Client: The target is a YxiJ-like protein from Bacillales: MALSLGPGLLPACRKSIRRAFIRYMDERRWKMEAFDPEEFHHYWRSYVIFETELFDELPKSLRADAQFSSMLAQLINETVSGVMEEPPSEDLIAEIEWMQEKLDTQYQYACRSEATYVHSLLTGRLK
The starting minibinder is: MEEEREEEEEEEELEELRKELKESRLKYMKARAEVFMLLAQIAAAAGGPDKEKREEPLEELLEKLDEAIEEAKEAQKEWNERFQEYREKRR

This is the structural model for those sequences.
């Protein structure tokens, strides 16, 4: 039986996965080969345990449930896909292009979150 | 008048290159999202208690992943080329 997490817990799970994924990829400089889904599952569990209250809100009977594990994998797929499909704004793209011209660099980015990372990296180098 | 027309033609060429750059960037973004989605699906398929029952779906996902990676590599190359063309035109 697929047990519901309740209306507040499901959005909190999605939010924690998004935050963890973006941080995970920031730490790995958004390299395409760096996303290791098994490693990310462990990373997310550590994130939830130590940086959120979410893990304590889950019923213990659900934590070991195979249906919960399958639901979690689906939430991860949906969230990762959503992050990767978010386009950067035109302003962000223009700022990056301007900075790259000044620095003579050619960083690529696949989504808004990666572009935000690239923008932060370039801003630090212009100093 | 002729100097203004040359500047307008250069601006139009830059705008077309910018459009092509945007299109190749979008193509790369879509291709890379597919790679990430398949990677996540493969991890879910490999971690369940019924691993042996799901080996057939895992093999299919691995084949799709190989194809998605090749598409992302081709899209990355295309975007890199459009970016280089745009930068060269601006110089």
């Amino acid at each position: 039986m697929a047990l519901s997490l309740g209306p507040g817990l499901l959005p909190a799970c999605r939010k924690s996965i998004r935050r963890a994924f973006i941080r995970y990829m920031d730490e790995r400089r958004w390299k395409m080969e760096a996303f290791d889904p098994e490693e990310f599952h462990h990373y997310w569990r550590s994130y939830v345990i130590f940086e959120t209250e979410l893990f304590d809100e889950l019923p213990k009977s659900l934590r070991a449930d195979a249906q919960f594990s399958s639901m979690l994998a689906q939430l991860i797929n949906e969230t990762v896909s959503g992050v990767m499909e978010e386009p950067p704004s035109e302003d962000l793209i223009a700022e990056i292009e301007w900075m790259q011209e000044k620095l003579d660099t050619q960083y690529q980015y696949a989504c808004r979150s990666e572009a935000t990372y690239v923008h932060s990296l370039l801003t630090g180098r212009l100093k | 008048m002729e100097e203004e027309r040359e500047e307008e033609e250069e601006e139009e060429e830059l705008e077309e290159l910018r459009k092509e750059l945007k299109e190749s960037r979008l193509k790369y973004m879509k291709a890379r999202a597919e790679v990430f989605m398949l990677l996540a699906q493969i991890a879910a398929a490999a971690g369940g208690p019924d691993k042996e029952k799901r080996e057939e779906p895992l093999e299919e996902l691995l084949e799709k992943l190989d194809e998605a990676i090749e598409e992302a590599k081709e899209a990355q190359k295309e975007w890199n080329e459009r970016f280089q063309e745009y930068r060269e035109k601006r110089r």

Consultant: Every structure and binding effect here comes from computation rather than experiment.

Client: Binder Ala40, in the first helix, touches target Asn77. Does alanine 40 to leucine change the binder's hold?

Consultant: Yes, it is predicted to hold far better, and this becomes the current lead. Leucine keeps Asn77 and also reaches target Phe35, Pro37 and Val80, probably filling a hydrophobic hollow that alanine leaves empty.

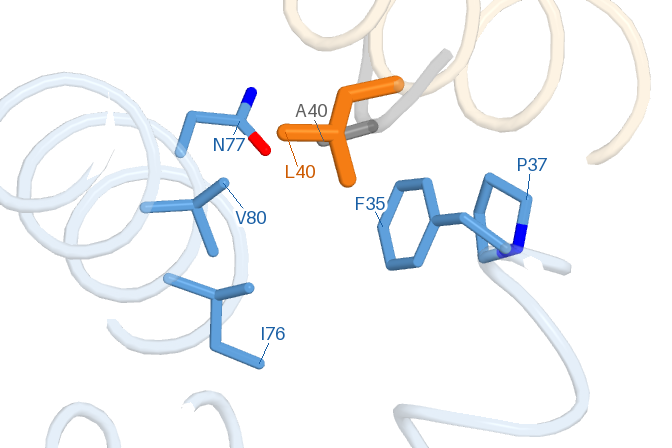
Alanine 40 to leucine (old side chain gray, new orange), with target Phe35, Pro37, Asn77 and Val80 in blue. In every panel, a dashed line is a polar contact in that particular model; some don't hold up in repeat predictions, and the text doesn't count them.

Client: Binder Arg25 lies against target Ile93 and Tyr109. Is arginine 25 to glutamine an upgrade?

Consultant: No, a predicted sideways move, so the lead stays. Glutamine trades that packing for a hydrogen bond to the target's Ala110 backbone, apparently an even exchange.

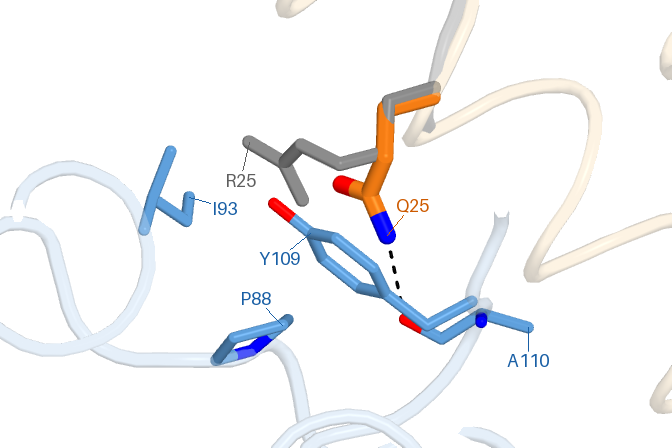
Arginine 25 to glutamine, with target Ile93, Tyr109 and Ala110.

Client: Binder Phe36 nestles among target Phe21, Met25, Met32, Phe35 and Met84, while second-helix Phe83 touches target Glu97 and Gln106. Is binding better with phenylalanine 36 to leucine plus phenylalanine 83 to arginine?

Consultant: No, the prediction is about the same. Leucine stays in the hydrophobic cluster, exchanging Met25 for Val80. Arginine forms a salt bridge with Glu97 and hydrogen bonds to the target backbone. Both may be tolerated, or their effects may cancel.

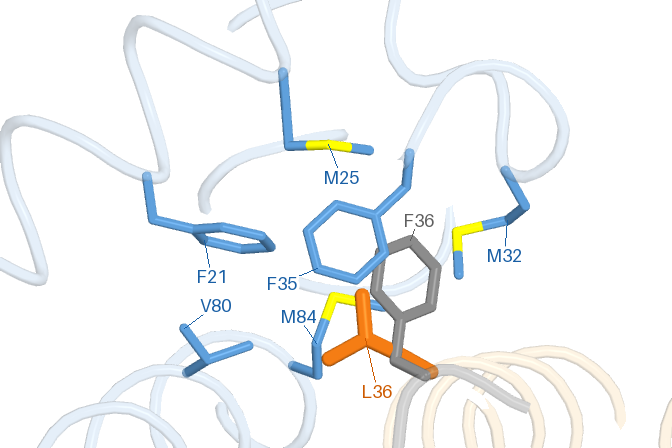
Phenylalanine 36 to leucine, with target Phe21, Met25, Phe35 and Met84.

Client: Binder Ala43 touches target Pro37, and binder Arg90 pairs with target Glu101. Would alanine 43 to aspartate with arginine 90 to lysine be stickier?

Consultant: No, likely less sticky. Both keep their partners, so the contacts explain little. Aspartate may be uncomfortable beside nonpolar Pro37 and acidic target Glu38, but neither substitution is tested alone.

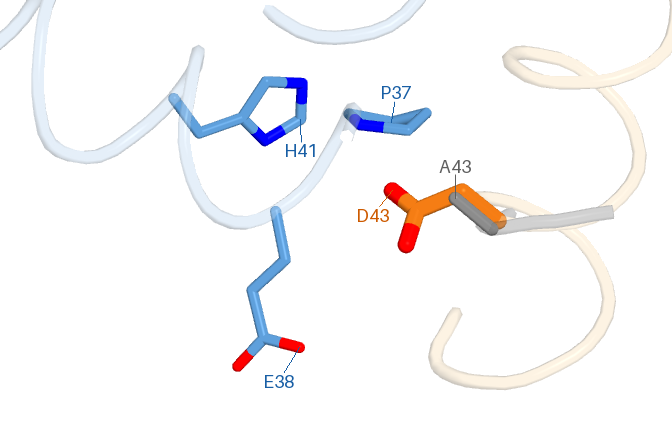
Alanine 43 to aspartate, with target Pro37, Glu38 and His41.

Client: Binder Lys22 makes a salt bridge with target Glu90. Does lysine 22 to arginine bind less well?

Consultant: No, just as well in the model. Arginine finds no lasting partner, suggesting that this bridge contributes little.

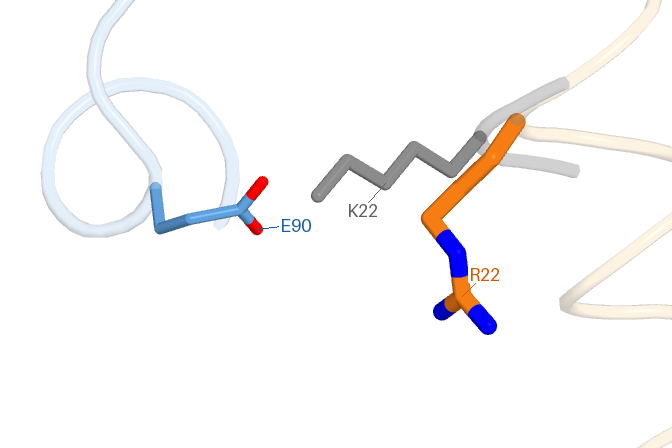
Lysine 22 to arginine, with target Glu90.

Client: Binder Ala33 touches target Met84, and binder Trp79 rests on target Gln108 and Tyr109. Does the hold change with alanine 33 to arginine plus tryptophan 79 to methionine?

Consultant: Yes, the predicted hold is far weaker. Arginine adds a salt bridge to target Glu85, but methionine loses Tyr109, as does binder Tyr28. Removing the aromatic ring may loosen that patch, though the bulky arginine could also be responsible.

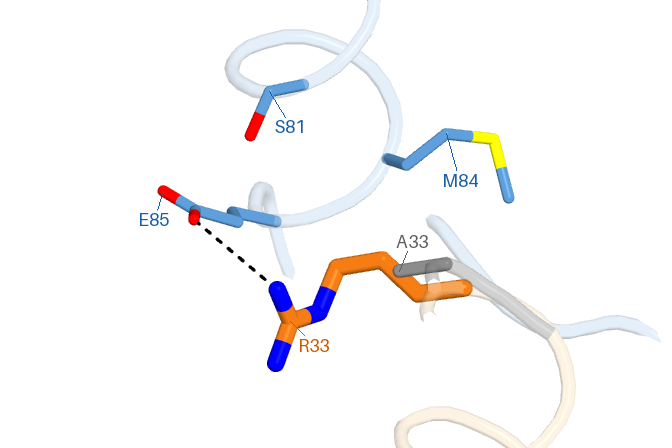
Alanine 33 to arginine, with target Ser81, Met84 and Glu85.

Client: Binder Leu40 sits among target Phe35, Pro37, Asn77 and Val80. Binder Arg87 pairs with target Asp104 and bonds to nearby backbone. Is leucine 40 to phenylalanine with arginine 87 to histidine an upgrade?

Consultant: No, a large predicted downgrade, with a pose too uncertain to read contacts from. Phenylalanine might overfill the hollow, or the shorter, mostly neutral histidine might forfeit the salt bridge.

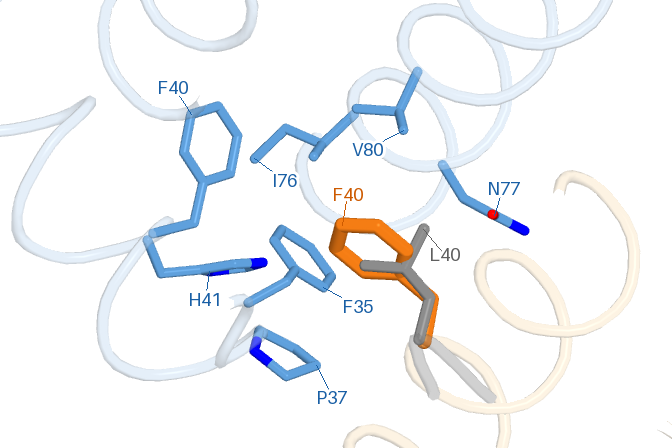
Leucine 40 to phenylalanine, with target Phe35, Pro37, Asn77 and Val80.

Client: Binder Ala46, late in the first helix, has no lasting target contact. Does alanine 46 to lysine bind better?

Consultant: Yes, it is predicted to, and it becomes the current lead. Lysine has no steady partner either. Elsewhere, binder Ala72 gains target Met32 while binder Phe36 loses it, among other shifts that don't clearly explain the gain.

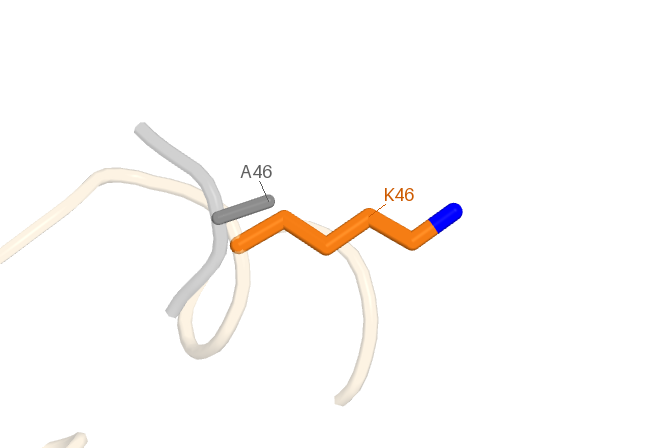
Alanine 46 to lysine, with no target residue close enough to draw.

Client: Binder Phe36 contacts target Phe21, Met25, Phe35 and Met84, and binder Leu39 touches that same Phe35. Would phenylalanine 36 to histidine plus leucine 39 to tryptophan be stickier?

Consultant: No, it is expected to be less sticky. Histidine keeps those neighbors and tryptophan adds target Pro37. Burying a polar ring among greasy side chains may be costly, although tryptophan's bulk could matter too.

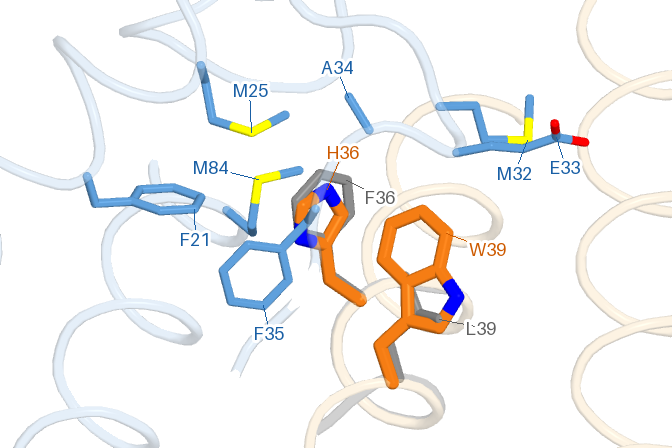
Phenylalanine 36 to histidine and leucine 39 to tryptophan, with target Phe21, Met25, Phe35 and Met84.

Client: Binder Trp79 lies on target Gln108 and Tyr109, while binder Arg90 only grazes target Glu101. Does tryptophan 79 to tyrosine with arginine 90 to lysine bind less well?

Consultant: No, predicted binding improves, and both substitutions enter the current lead. Tyrosine preserves the aromatic packing and adds a hydrogen bond to the Tyr109 backbone. Lysine forms salt bridges with target Glu97 and Glu101. Either could help, though Lys90 also appears in the weaker Asp43 variant.

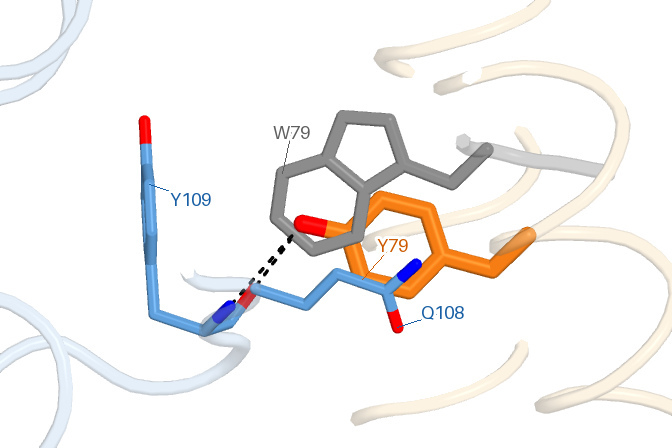
Tryptophan 79 to tyrosine, with target Gln108 and Tyr109.

Client: Binder Met29 touches target Glu85, Pro87, Ala110 and Cys111, and binder Leu39 covers target Phe35 and Pro37. Does methionine 29 to arginine plus leucine 39 to glutamine alter the hold?

Consultant: Yes, the modelled binder loses hold. Both keep their neighbors, and arginine adds a hydrogen bond to the Glu85 backbone. That may not repay putting polar groups on largely nonpolar surfaces.

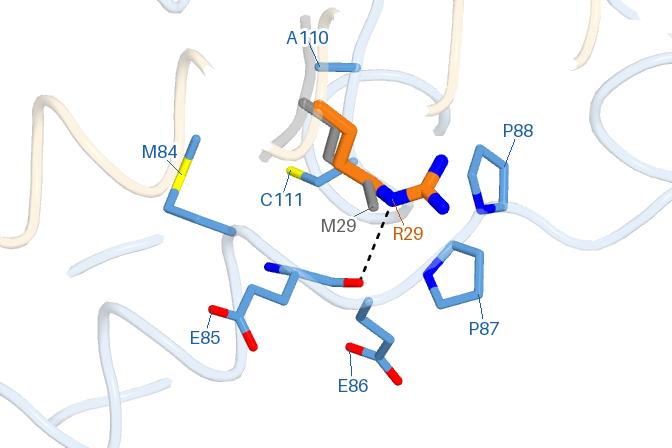
Methionine 29 to arginine, with target Glu85, Pro87, Ala110 and Cys111.

Client: Binder Tyr86 packs against target Glu97 and hydrogen bonds to it. Is tyrosine 86 to arginine an upgrade when paired with methionine 29 to arginine, at the site just described?

Consultant: No, a predicted downgrade. Arg86 replaces those interactions with a salt bridge, and Arg29 keeps methionine's neighbors. Both Arg29 variants fare worse, which casts suspicion on it without isolating it.

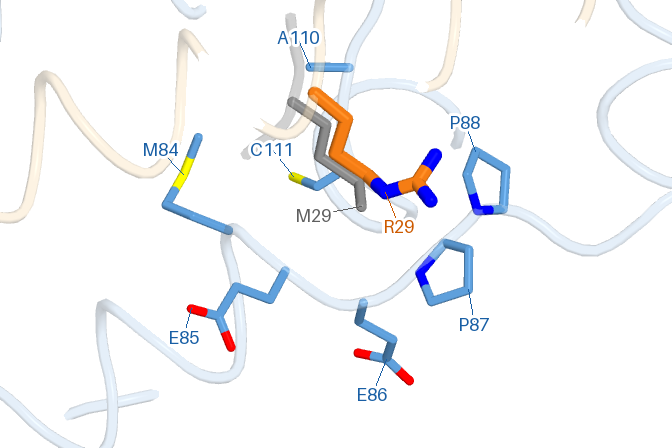
Methionine 29 to arginine, with target Glu85, Pro87, Ala110 and Cys111.

Client: Binder Met37 just brushes target Asn77 and Ser81. Is binding better with methionine 37 to glutamine?

Consultant: No, it is computed to be about the same. Glutamine hydrogen bonds to target Ser81 and Glu85, perhaps merely replacing bonds those residues make with water.

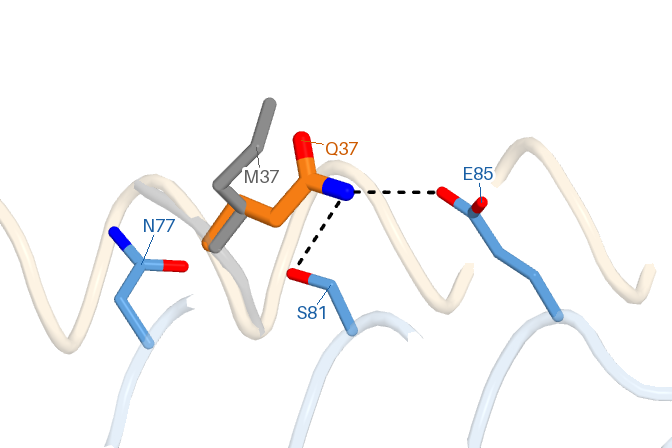
Methionine 37 to glutamine, with target Asn77, Ser81 and Glu85.

Client: Binder Leu40 contacts target Phe35, Asn77 and Val80 in the current lead. Would leucine 40 to lysine be stickier?

Consultant: No, likely far less sticky. Lysine keeps those contacts, reaches target Pro37 and bonds to the Asn77 backbone, but probably pays heavily for burying a charge in a hydrophobic hollow.

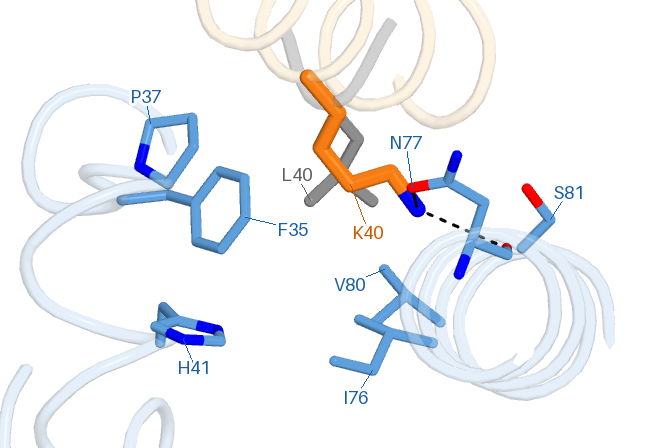
Leucine 40 to lysine, with target Phe35, Pro37, Asn77 and Val80.

Client: Binder Gln84 hydrogen bonds to target Gln106. Does glutamine 84 to asparagine bind less well?

Consultant: No, just as well by prediction. The shorter asparagine scarcely reaches Gln106, so that bond seems dispensable.

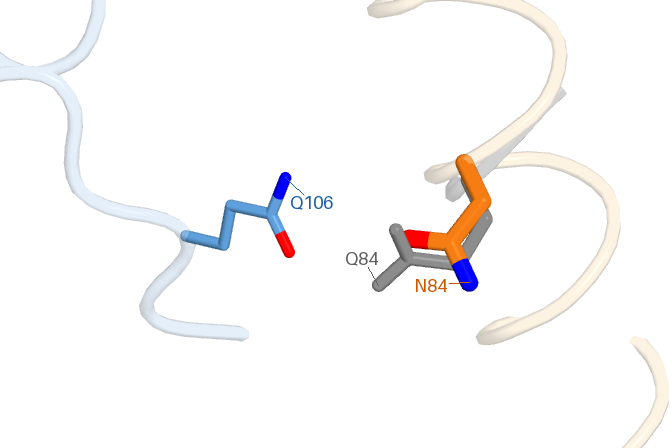
Glutamine 84 to asparagine, with target Gln106.

Client: Binder Glu13, early in the first helix, has no steady target partner. Does glutamate 13 to leucine change the hold?

Consultant: Not really, the predicted hold is as before. Leucine also stays clear of the target, which probably explains it.

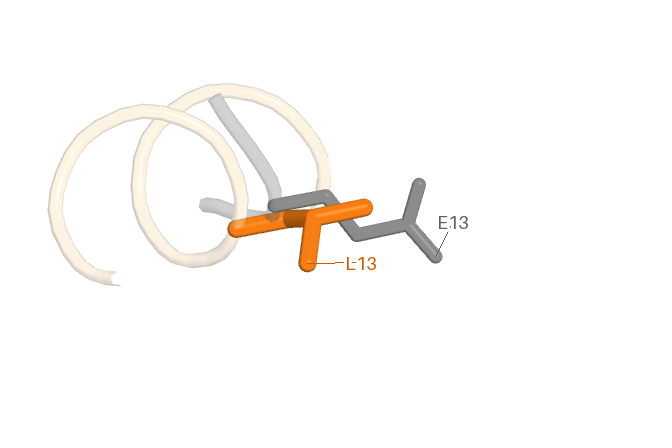
Glutamate 13 to leucine, with no target residue close enough to draw.

Client: Which design comes out best?

Consultant: The one carrying Leu40, Lys46, Tyr79 and Lys90, with a confidently modelled interface and far better predicted binding than the start: MEEEREEEEEEEELEELRKELKESRLKYMKARAEVFMLLLQIAAAKGGPDKEKREEPLEELLEKLDEAIEEAKEAQKEYNERFQEYREKKR

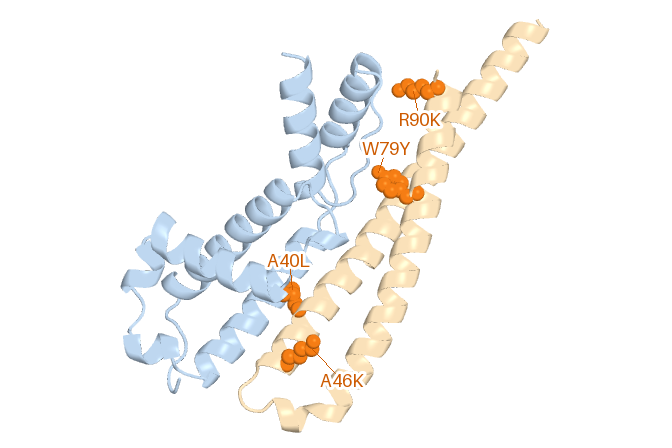
The final complex, with the target pale blue, the binder pale orange and the changed side chains as orange spheres.

Client: What does this target want from a binder?

Consultant: The predictions favor hydrophobic side chains along the first helix. The clearest case is leucine at 40, against target Phe35, Asn77 and Val80. Paired substitutions more tentatively support phenylalanine or leucine at 36, methionine at 29 and leucine at 39. Lysine at 46 helps for unclear reasons.

On the second helix, they favor an aromatic residue at 79, with tyrosine able to bond to the target's Tyr109 backbone. The best design also sets binder Arg87 and Lys90 against target Asp104, Glu97 and Glu101, though their separate contributions are unknown.

They argue against a charge at 40 and, less firmly, against phenylalanine there, polar residues at 29, 36 or 39, arginine at 33 and aspartate at 43. The single substitutions at 13, 22, 25, 37 and 84 change little, and an extra hydrogen bond does not by itself ensure better predicted binding.